Engineer: Which part of the target does this minibinder cover?

Analyst: A mostly helical face of a CBS domain from Methanococcales, where aromatic and other nonpolar side chains lie among charged ones. Every structure and every gain, loss or neutral effect here is a computed estimate, not a measurement.

Engineer: The target sequence is MKVKELMNPTIFTIDSEKSLFEAFKVMNHKGVKRVFVRIDENIDGVITYRDLAHLFFEKGVFELMDVTLKDVSTKEILTIDENADVTHAAQMMLHADVSGLLVIDEQKNAVGVISQTDILRALVKG

The starting binder, our first reference, is SALEKLRRQTREFLEAAKRRFGSRFTLEDLRIFFIFARNVLRIETGRPLTDSEKLIVAEIFAEIFGVDPEDLFEDDDDDDLLQ

Folding the sequences together gives this model.
């Protein structure tokens, strides 16, 4: 089974000049647990709902409205080729302790997202 | 406790949001943040929230913004948000 057969082809992104609260609103409205961050039009970061929750809890929230994604450390993106085997995707997630990967094509264009939930759903047949 | 810390952080945020945005901080923004605050507590405690905890979070928001807590629960979603 290839990654492209299981991936979600919709990638939700946000400009790095947007606030953390705006990232949260995208997650809530689209029903996703992560949003990819565009830095100079490249998808170069990722922020998760859990990241936002921890930042809010640890740092207080005055800055959630004013702090931009550019101003905080976002996690480095891990990628996988759309033609890779799904088991390789699962191995990467386990090894790197991440719950999702950006899917790229042969030209390195972002074409989708694959998550632990996507893999588990396929194994259980929904 | 995690609930006491959440109360302080939420109060600070909502008071700052009221000063900064006034009427531009809408009821919908408040509902979105209410859902977020409940999930912060769930994440930090590592368990589903009790009904008592959900009500306490609603009371914090009602007190700070002077809103009816029932307006925050438009589509009540227990344990609903982390897909």
């Amino acid at each position: 089974m290839k990654v492209k057969e299981l991936m979600n082809p919709t990638i939700f992104t946000i400009d790095s000049e947007k606030s953390l609260f705006e990232a949260f609103k995208v997650m809530n409205h689209k029903g996703v647990k992560r949003v990819f961050v565009r830095i100079d039009e490249n998808i170069d970061g990722v922020i998760t709902y859990r990241d936002l929750a921890h930042l809010f809890f640890e740092k207080g929230v005055f800055e959630l409205m004013d702090v931009t994604l550019k101003d905080v450390s976002t996690k480095e993106i891990l990628t996988i080729d759309e033609n890779a085997d799904v088991t390789h995707a699962a191995q990467m997630m386990l090894h790197a302790d991440v719950s999702g990967l950006l899917v790229i094509d042969e030209q390195k264009n972002a074409v989708g997202v694959i998550s632990q939930t996507d893999i588990l759903r396929a194994l259980v047949k929904g | 406790s995690a609930l006491e810390k959440l109360r302080r952080q939420t109060r600070e945020f909502l008071e700052a949001a009221k000063r900064r945005f006034g009427s531009r901080f809408t009821l919908e923004d408040l509902r979105i943040f209410f859902i977020f605050a409940r999930n912060v507590l769930r994440i930090e405690t590592g368990r589903p929230l009790t009904d008592s905890e959900k009500l306490i979070v609603a009371e914090i928001f009602a007190e700070i913004f002077g809103v009816d807590p029932e307006d925050l629960f438009e589509d009540d979603d227990d344990d609903d948000l982390l897909q």

What does A16G do?

Analyst: Ala16, in the binder's first helix, rests against target Phe62. Predicted affinity decreases sharply, and no reliable pose emerges. Glycine removes the contacting methyl group and may loosen the helix.

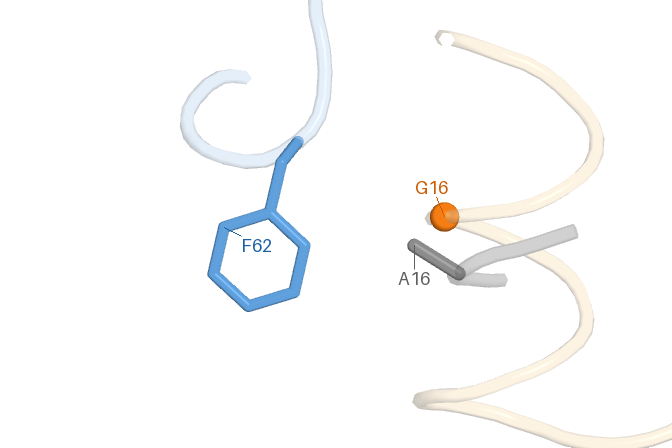
A16G overlaid on the reference pose, with the old side chain gray, the new residue orange and target Phe62 blue. Throughout, dashed lines are the polar contacts of just the one model drawn; the discussion ignores those that don't recur across predictions.

Engineer: And K5E/V40T/E44Q/L81Q?

Analyst: Binder Lys5, Val40 and Glu44 all touch target Phe57, Glu44 hydrogen-bonds to target His54, and Leu81 grazes target Tyr49. The set is expected to hurt badly. Disturbed packing around Phe57 is plausible, though no single mutation can be blamed.

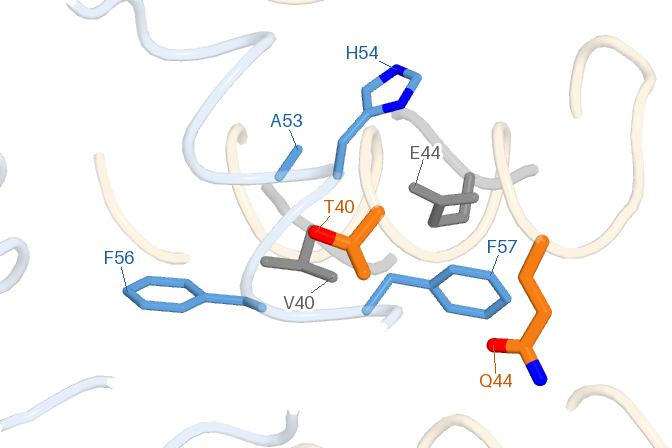
V40T and E44Q beside target Ala53, His54, Phe56 and Phe57.

Engineer: What about A16K?

Analyst: The alanine against target Phe62 becomes long and charged. The modelled interaction gets much weaker. Since glycine also fares poorly, a small nonpolar side chain may suit this spot.

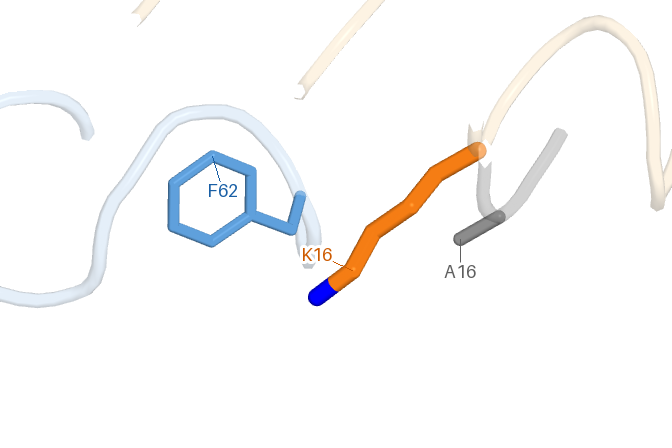
A16K beside target Phe62.

Engineer: How does L6E/F13Y/R20G fare?

Analyst: In the first helix, Leu6 brushes target Phe56 and Phe57, Phe13 nestles among target Phe56, Val61, Leu64 and Met65, and Arg20 forms a salt bridge with target Asp66. The mutant is predicted to impair binding severely. It likely suffers from placing polar groups by a greasy patch while removing a charge pair.

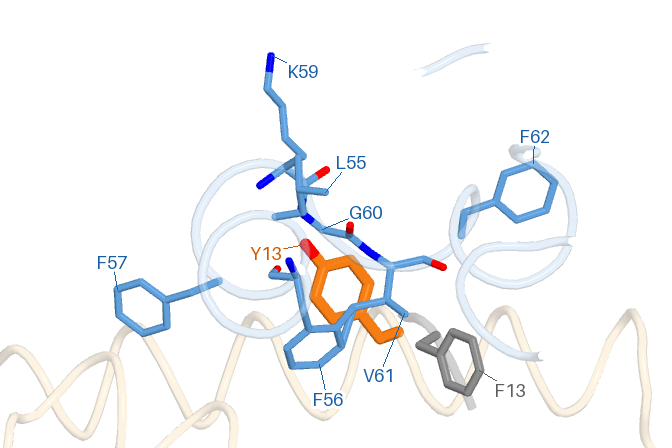
F13Y overlaid on the reference pose, near target Phe56, Phe57 and Val61.

Engineer: And F25H/F33V/V40F?

Analyst: Loop residue Phe25 touches target Met65. In the second helix, Phe33 meets target Phe21, Phe56 and Leu64, and Val40 meets target Ala53, Phe56 and Phe57. Predicted affinity decreases steeply, perhaps because the mutations leave a gap in one place and crowd another.

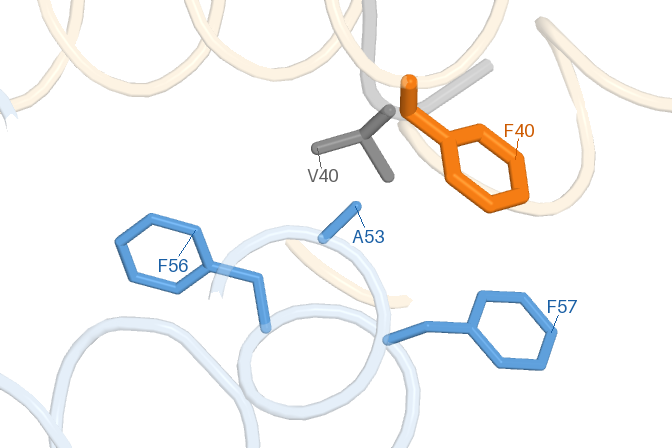
V40F with target Ala53, Phe56 and Phe57.

Engineer: What does E44L do alone?

Analyst: Glu44, in the second helix, hydrogen-bonds to target His54 and leans on Phe57. The swap is expected to hurt greatly. Leucine cannot make that hydrogen bond, which suggests the polar contact matters.

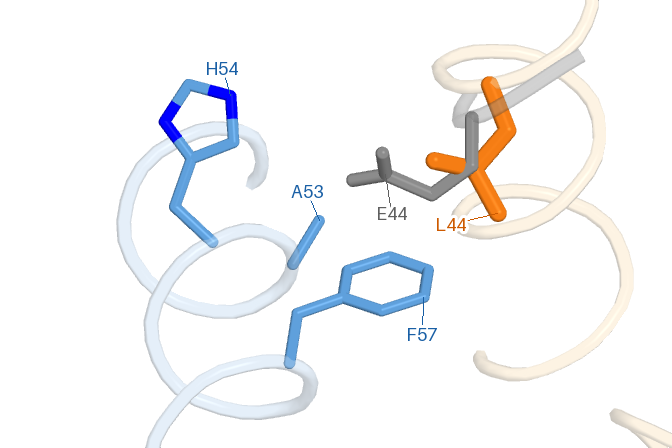
E44L with target Ala53, His54 and Phe57.

Engineer: What of I35N/L81M/Q83Y?

Analyst: Binder Ile35 and Leu81 only skim target Tyr49, while the terminal Gln83 lies against target Lys33. The modelled interaction gets far weaker. Such light contacts do not explain the loss.

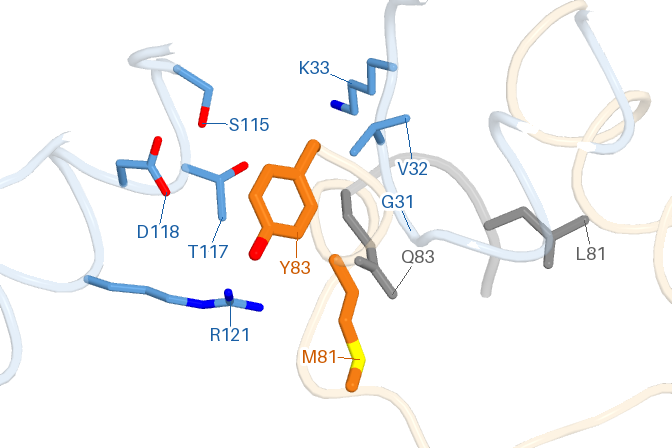
Q83Y and L81M near target Lys33, Ser115 and Thr117.

Engineer: And I35V?

Analyst: This trims one carbon from the second-helix residue that skims target Tyr49. Predicted affinity decreases, and there is no dependable pose to show why.

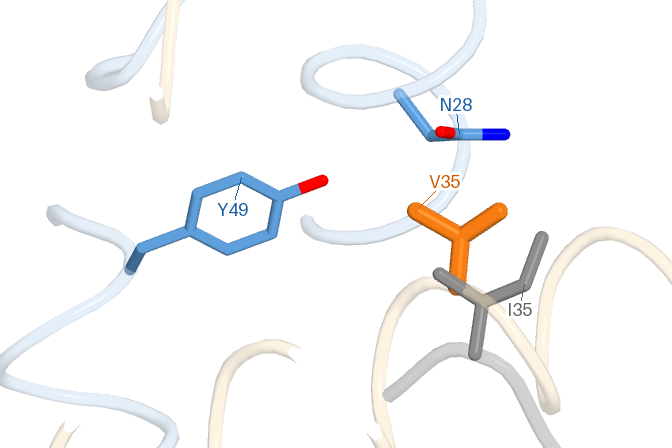
I35V near target Asn28 and Tyr49.

Engineer: What happens with R7L/Q9L/S23D/I32D?

Analyst: Binder Arg7 and Ser23 have no lasting target contact. Gln9 touches target Phe56 and Gly60 and hydrogen-bonds to the Phe57 backbone, while Ile32 touches target Phe24 and Asn28. Predicted affinity increases greatly, and this mutant becomes the reference.

Leu9 now lies against target Phe56 and Phe57, and Asp32 keeps only the Asn28 contact. Leu7 and Asp23 stay off the interface, and binder Ala2 loses touch with Phe57. Leucine against two aromatic rings is a plausible source of the gain, but its effect is not isolated.

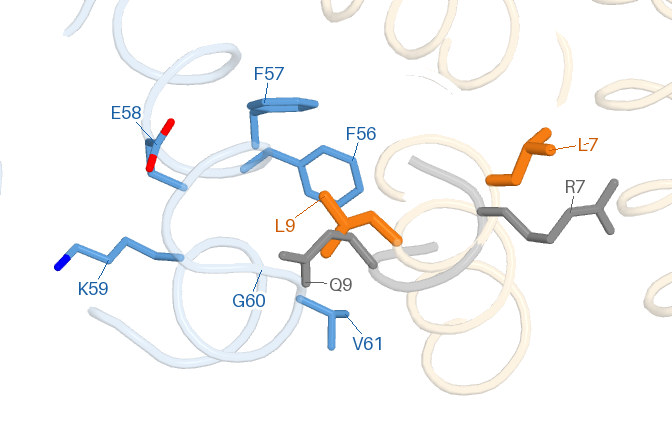
Q9L and R7L with target Phe56, Phe57 and Gly60.

Engineer: How about L6I/R20M/E44G on that background?

Analyst: Leu6 grazes target Phe57, and Arg20 touches target Met65 and pairs with Asp66. Glu44 bonds to target His54, though it sits near the like charge of Glu58. The modelled interaction gets much weaker. Losing two polar contacts probably outweighs any relief from repulsion.

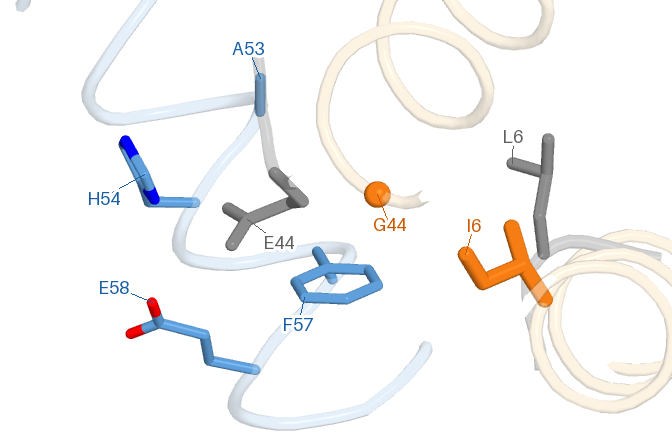
E44G and L6I with target His54, Phe57 and Glu58.

Engineer: And E12D/F13V/E44K?

Analyst: Glu12 brushes target Val61, Phe13 fills the target's nonpolar patch, now including Phe21, and Glu44 holds target His54. This is predicted to impair binding heavily. Valine likely underfills the patch, and lysine cannot accept a hydrogen bond as glutamate does.

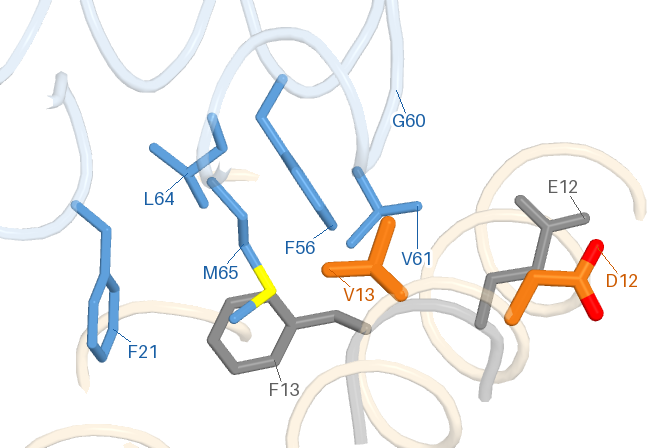
F13V and E12D overlaid on the reference pose, with target Phe21, Phe56, Val61, Leu64 and Met65.

Engineer: What about A17Q/R20L/F36Y?

Analyst: Ala17 just reaches target Met65, and Arg20 pairs with target Asp66. Phe36, in the second helix, sits among target Phe24, Tyr49, Leu52, Ala53 and Phe56. Predicted affinity decreases sharply. Burying a hydroxyl and giving up the salt bridge could both contribute.

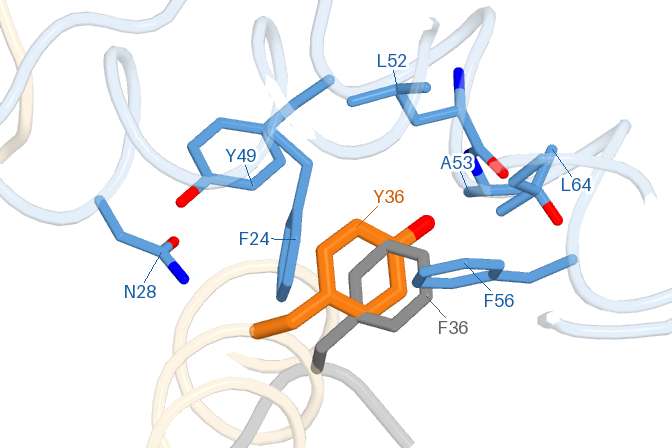
F36Y among target Phe24, Tyr49, Leu52, Ala53 and Phe56.

Engineer: And K5Q/A16F/D29T/Q83D?

Analyst: Lys5 hydrogen-bonds to the target's Phe57 backbone, Ala16 now skims target Val61 and Met65, Asp29 pairs with target Lys25, and Gln83 touches target Lys33. The combination is expected to hurt considerably.

New contacts do appear: Phe16 meets target Phe62 and Met65, and Asp83 pairs with target Lys33 and hydrogen-bonds to Ser115 and Thr117. But the bonds from positions 5 and 29 vanish, and binder Phe33 and Phe36 lose target Phe56 and Ala53, respectively. Gains at the edge apparently cannot offset those losses.

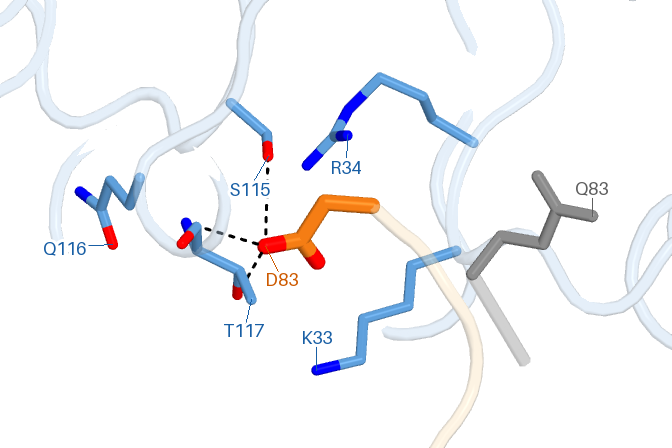
Q83D with target Lys33, Ser115 and Thr117, the reference binder overlaid on the mutant's pose.

Engineer: What does I43M do?

Analyst: Ile43, in the second helix, rests on target Arg50. The modelled interaction gets far weaker. A compact, branched side chain may fit there better than flexible methionine.

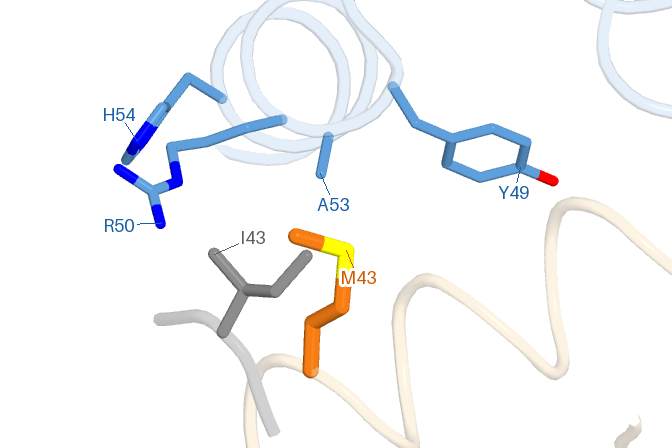
I43M near target Tyr49, Arg50, Ala53 and His54.

Engineer: How does I35V/F65Y/Q83N fare?

Analyst: Ile35 skims target Tyr49, Phe65 in the third helix has no stable target contact, and Gln83 touches target Lys33. The mutant is predicted to improve binding and becomes the reference.

Asn83 makes a backbone hydrogen bond with target Arg34, Val35 still skims Tyr49, and Tyr65 stays off the interface. Binder Asp29 loses its bridge to target Lys25. Because I35V alone is unfavorable in the starting design, the gain may come from its partners or the changed background.

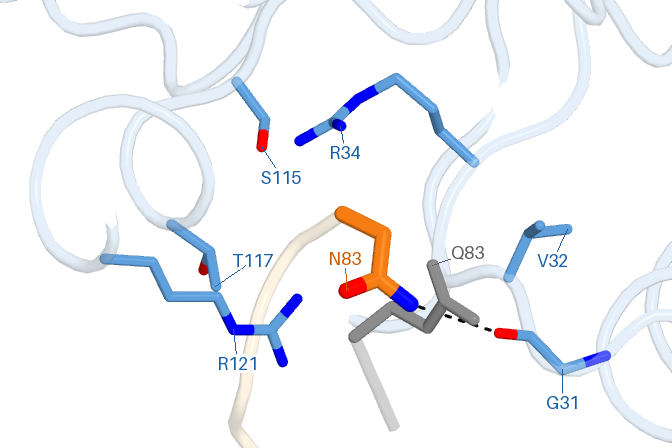
Q83N with target Arg34, Ser115 and Thr117, the earlier binder overlaid on the mutant's pose.

Engineer: And L6M/F36V/V40K/D80E?

Analyst: Leu6 grazes target Phe57, Phe36 and Val40 cover the area around target Ala53 and Phe56, and Asp80 has no consistent partner. Predicted affinity decreases greatly, probably because a large ring is removed and a charge lands on nonpolar surface.

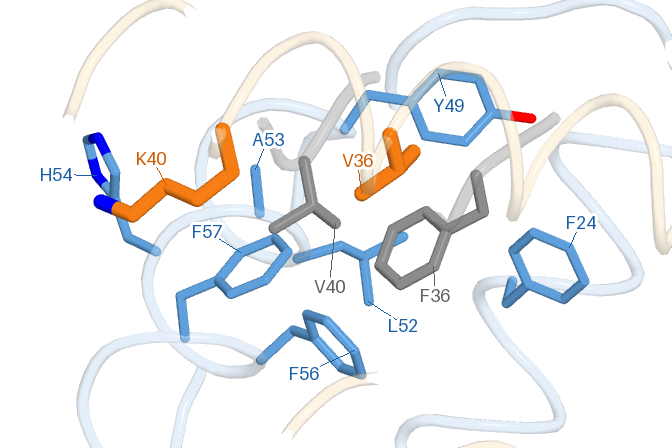
F36V and V40K with target Phe24, Ala53, Phe56 and Phe57.

Engineer: What about V35T?

Analyst: Val35 lightly touches target Tyr49. Predicted affinity is about the same, so valine stays. Similarly shaped threonine keeps that marginal contact, which seems indifferent to a hydroxyl.

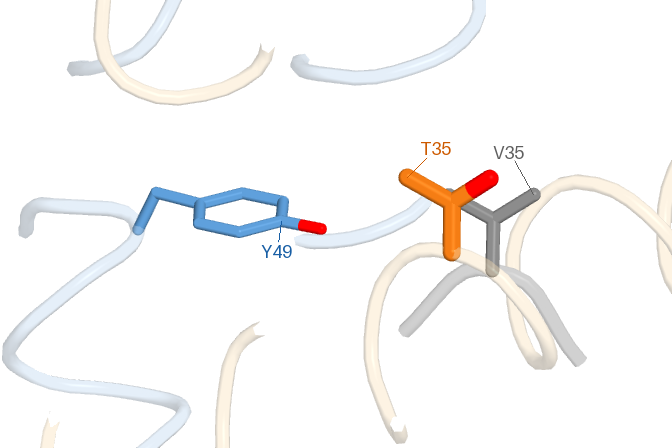
V35T beside target Tyr49.

Engineer: And D32Y?

Analyst: Asp32, in the second helix, lies against target Asn28. The modelled interaction is essentially unchanged, and the reference stands. Tyrosine also touches Asn28, so the extra bulk appears tolerated without adding anything.

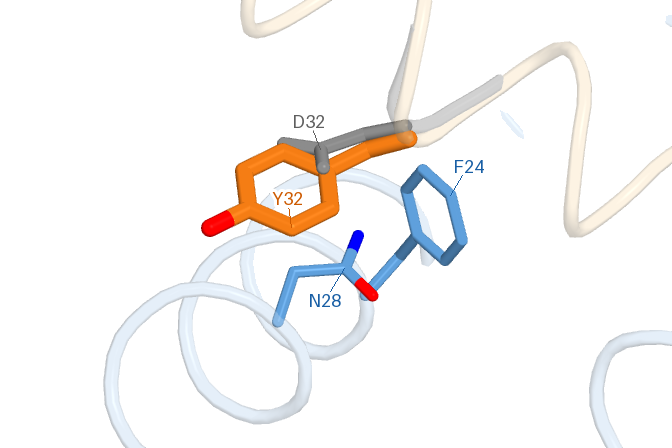
D32Y near target Phe24 and Asn28.

Engineer: And D32E?

Analyst: The same aspartate by target Asn28 grows by one methylene. This is expected to help, and the mutation is kept. Glu32 retains Asn28 and forms a salt bridge with target Lys25, while binder Asp29 regains its own bridge to that lysine. Charge and reach together probably supply what aspartate and tyrosine cannot.

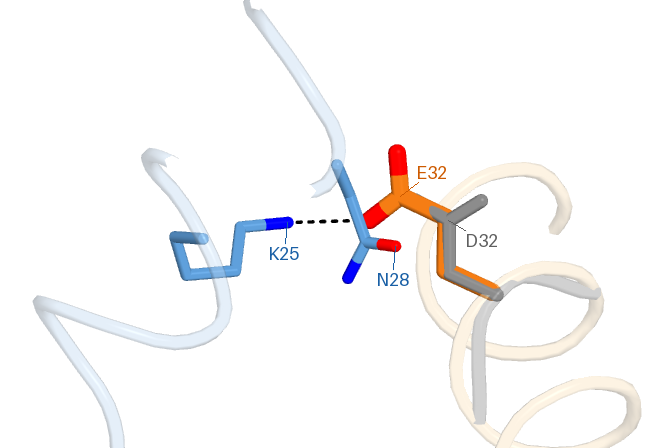
D32E with target Lys25 and Asn28.

Engineer: Which design is best overall?

Analyst: That one, carrying R7L/Q9L/S23D/I32E/I35V/F65Y/Q83N. Its interface is confidently modelled, and its predicted affinity is far above the starting binder's. Its sequence is SALEKLLRLTREFLEAAKRRFGDRFTLEDLREFFVFARNVLRIETGRPLTDSEKLIVAEIFAEIYGVDPEDLFEDDDDDDLLN

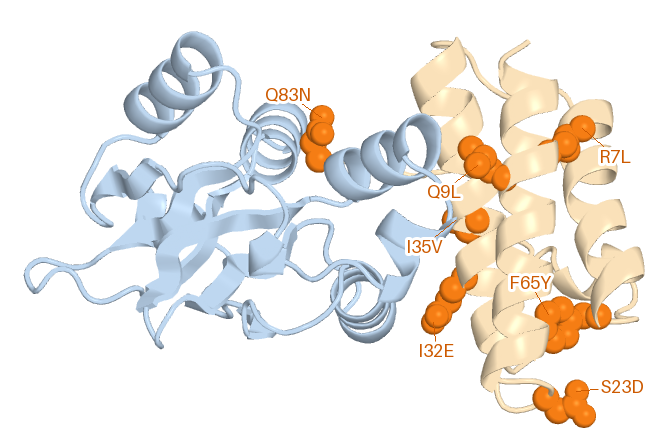
The final complex, with the target pale blue, the binder pale orange and side chains that differ from the start as orange spheres.

Engineer: So what does this target want from a binder?

Analyst: The predictions favor a nonpolar center over target Phe56, Phe57 and their neighbors: binder phenylalanines at 13, 33 and 36, leucine at 9 and valine at 40, flanked by small Ala16 and branched Ile43. Around it they favor polar partners, with binder Lys5 bonding to the target's Phe57 backbone, Arg20 to target Asp66, Glu44 to target His54, and Asp29 and Glu32 to target Lys25.

They disfavor shrinking the central rings, adding polarity among them, or trading those contacts for bonds at the binder's tail. Much of that rests on grouped mutations. The most direct predicted preferences are to keep Ala16, Ile43 and Glu44 and to place glutamate at 32.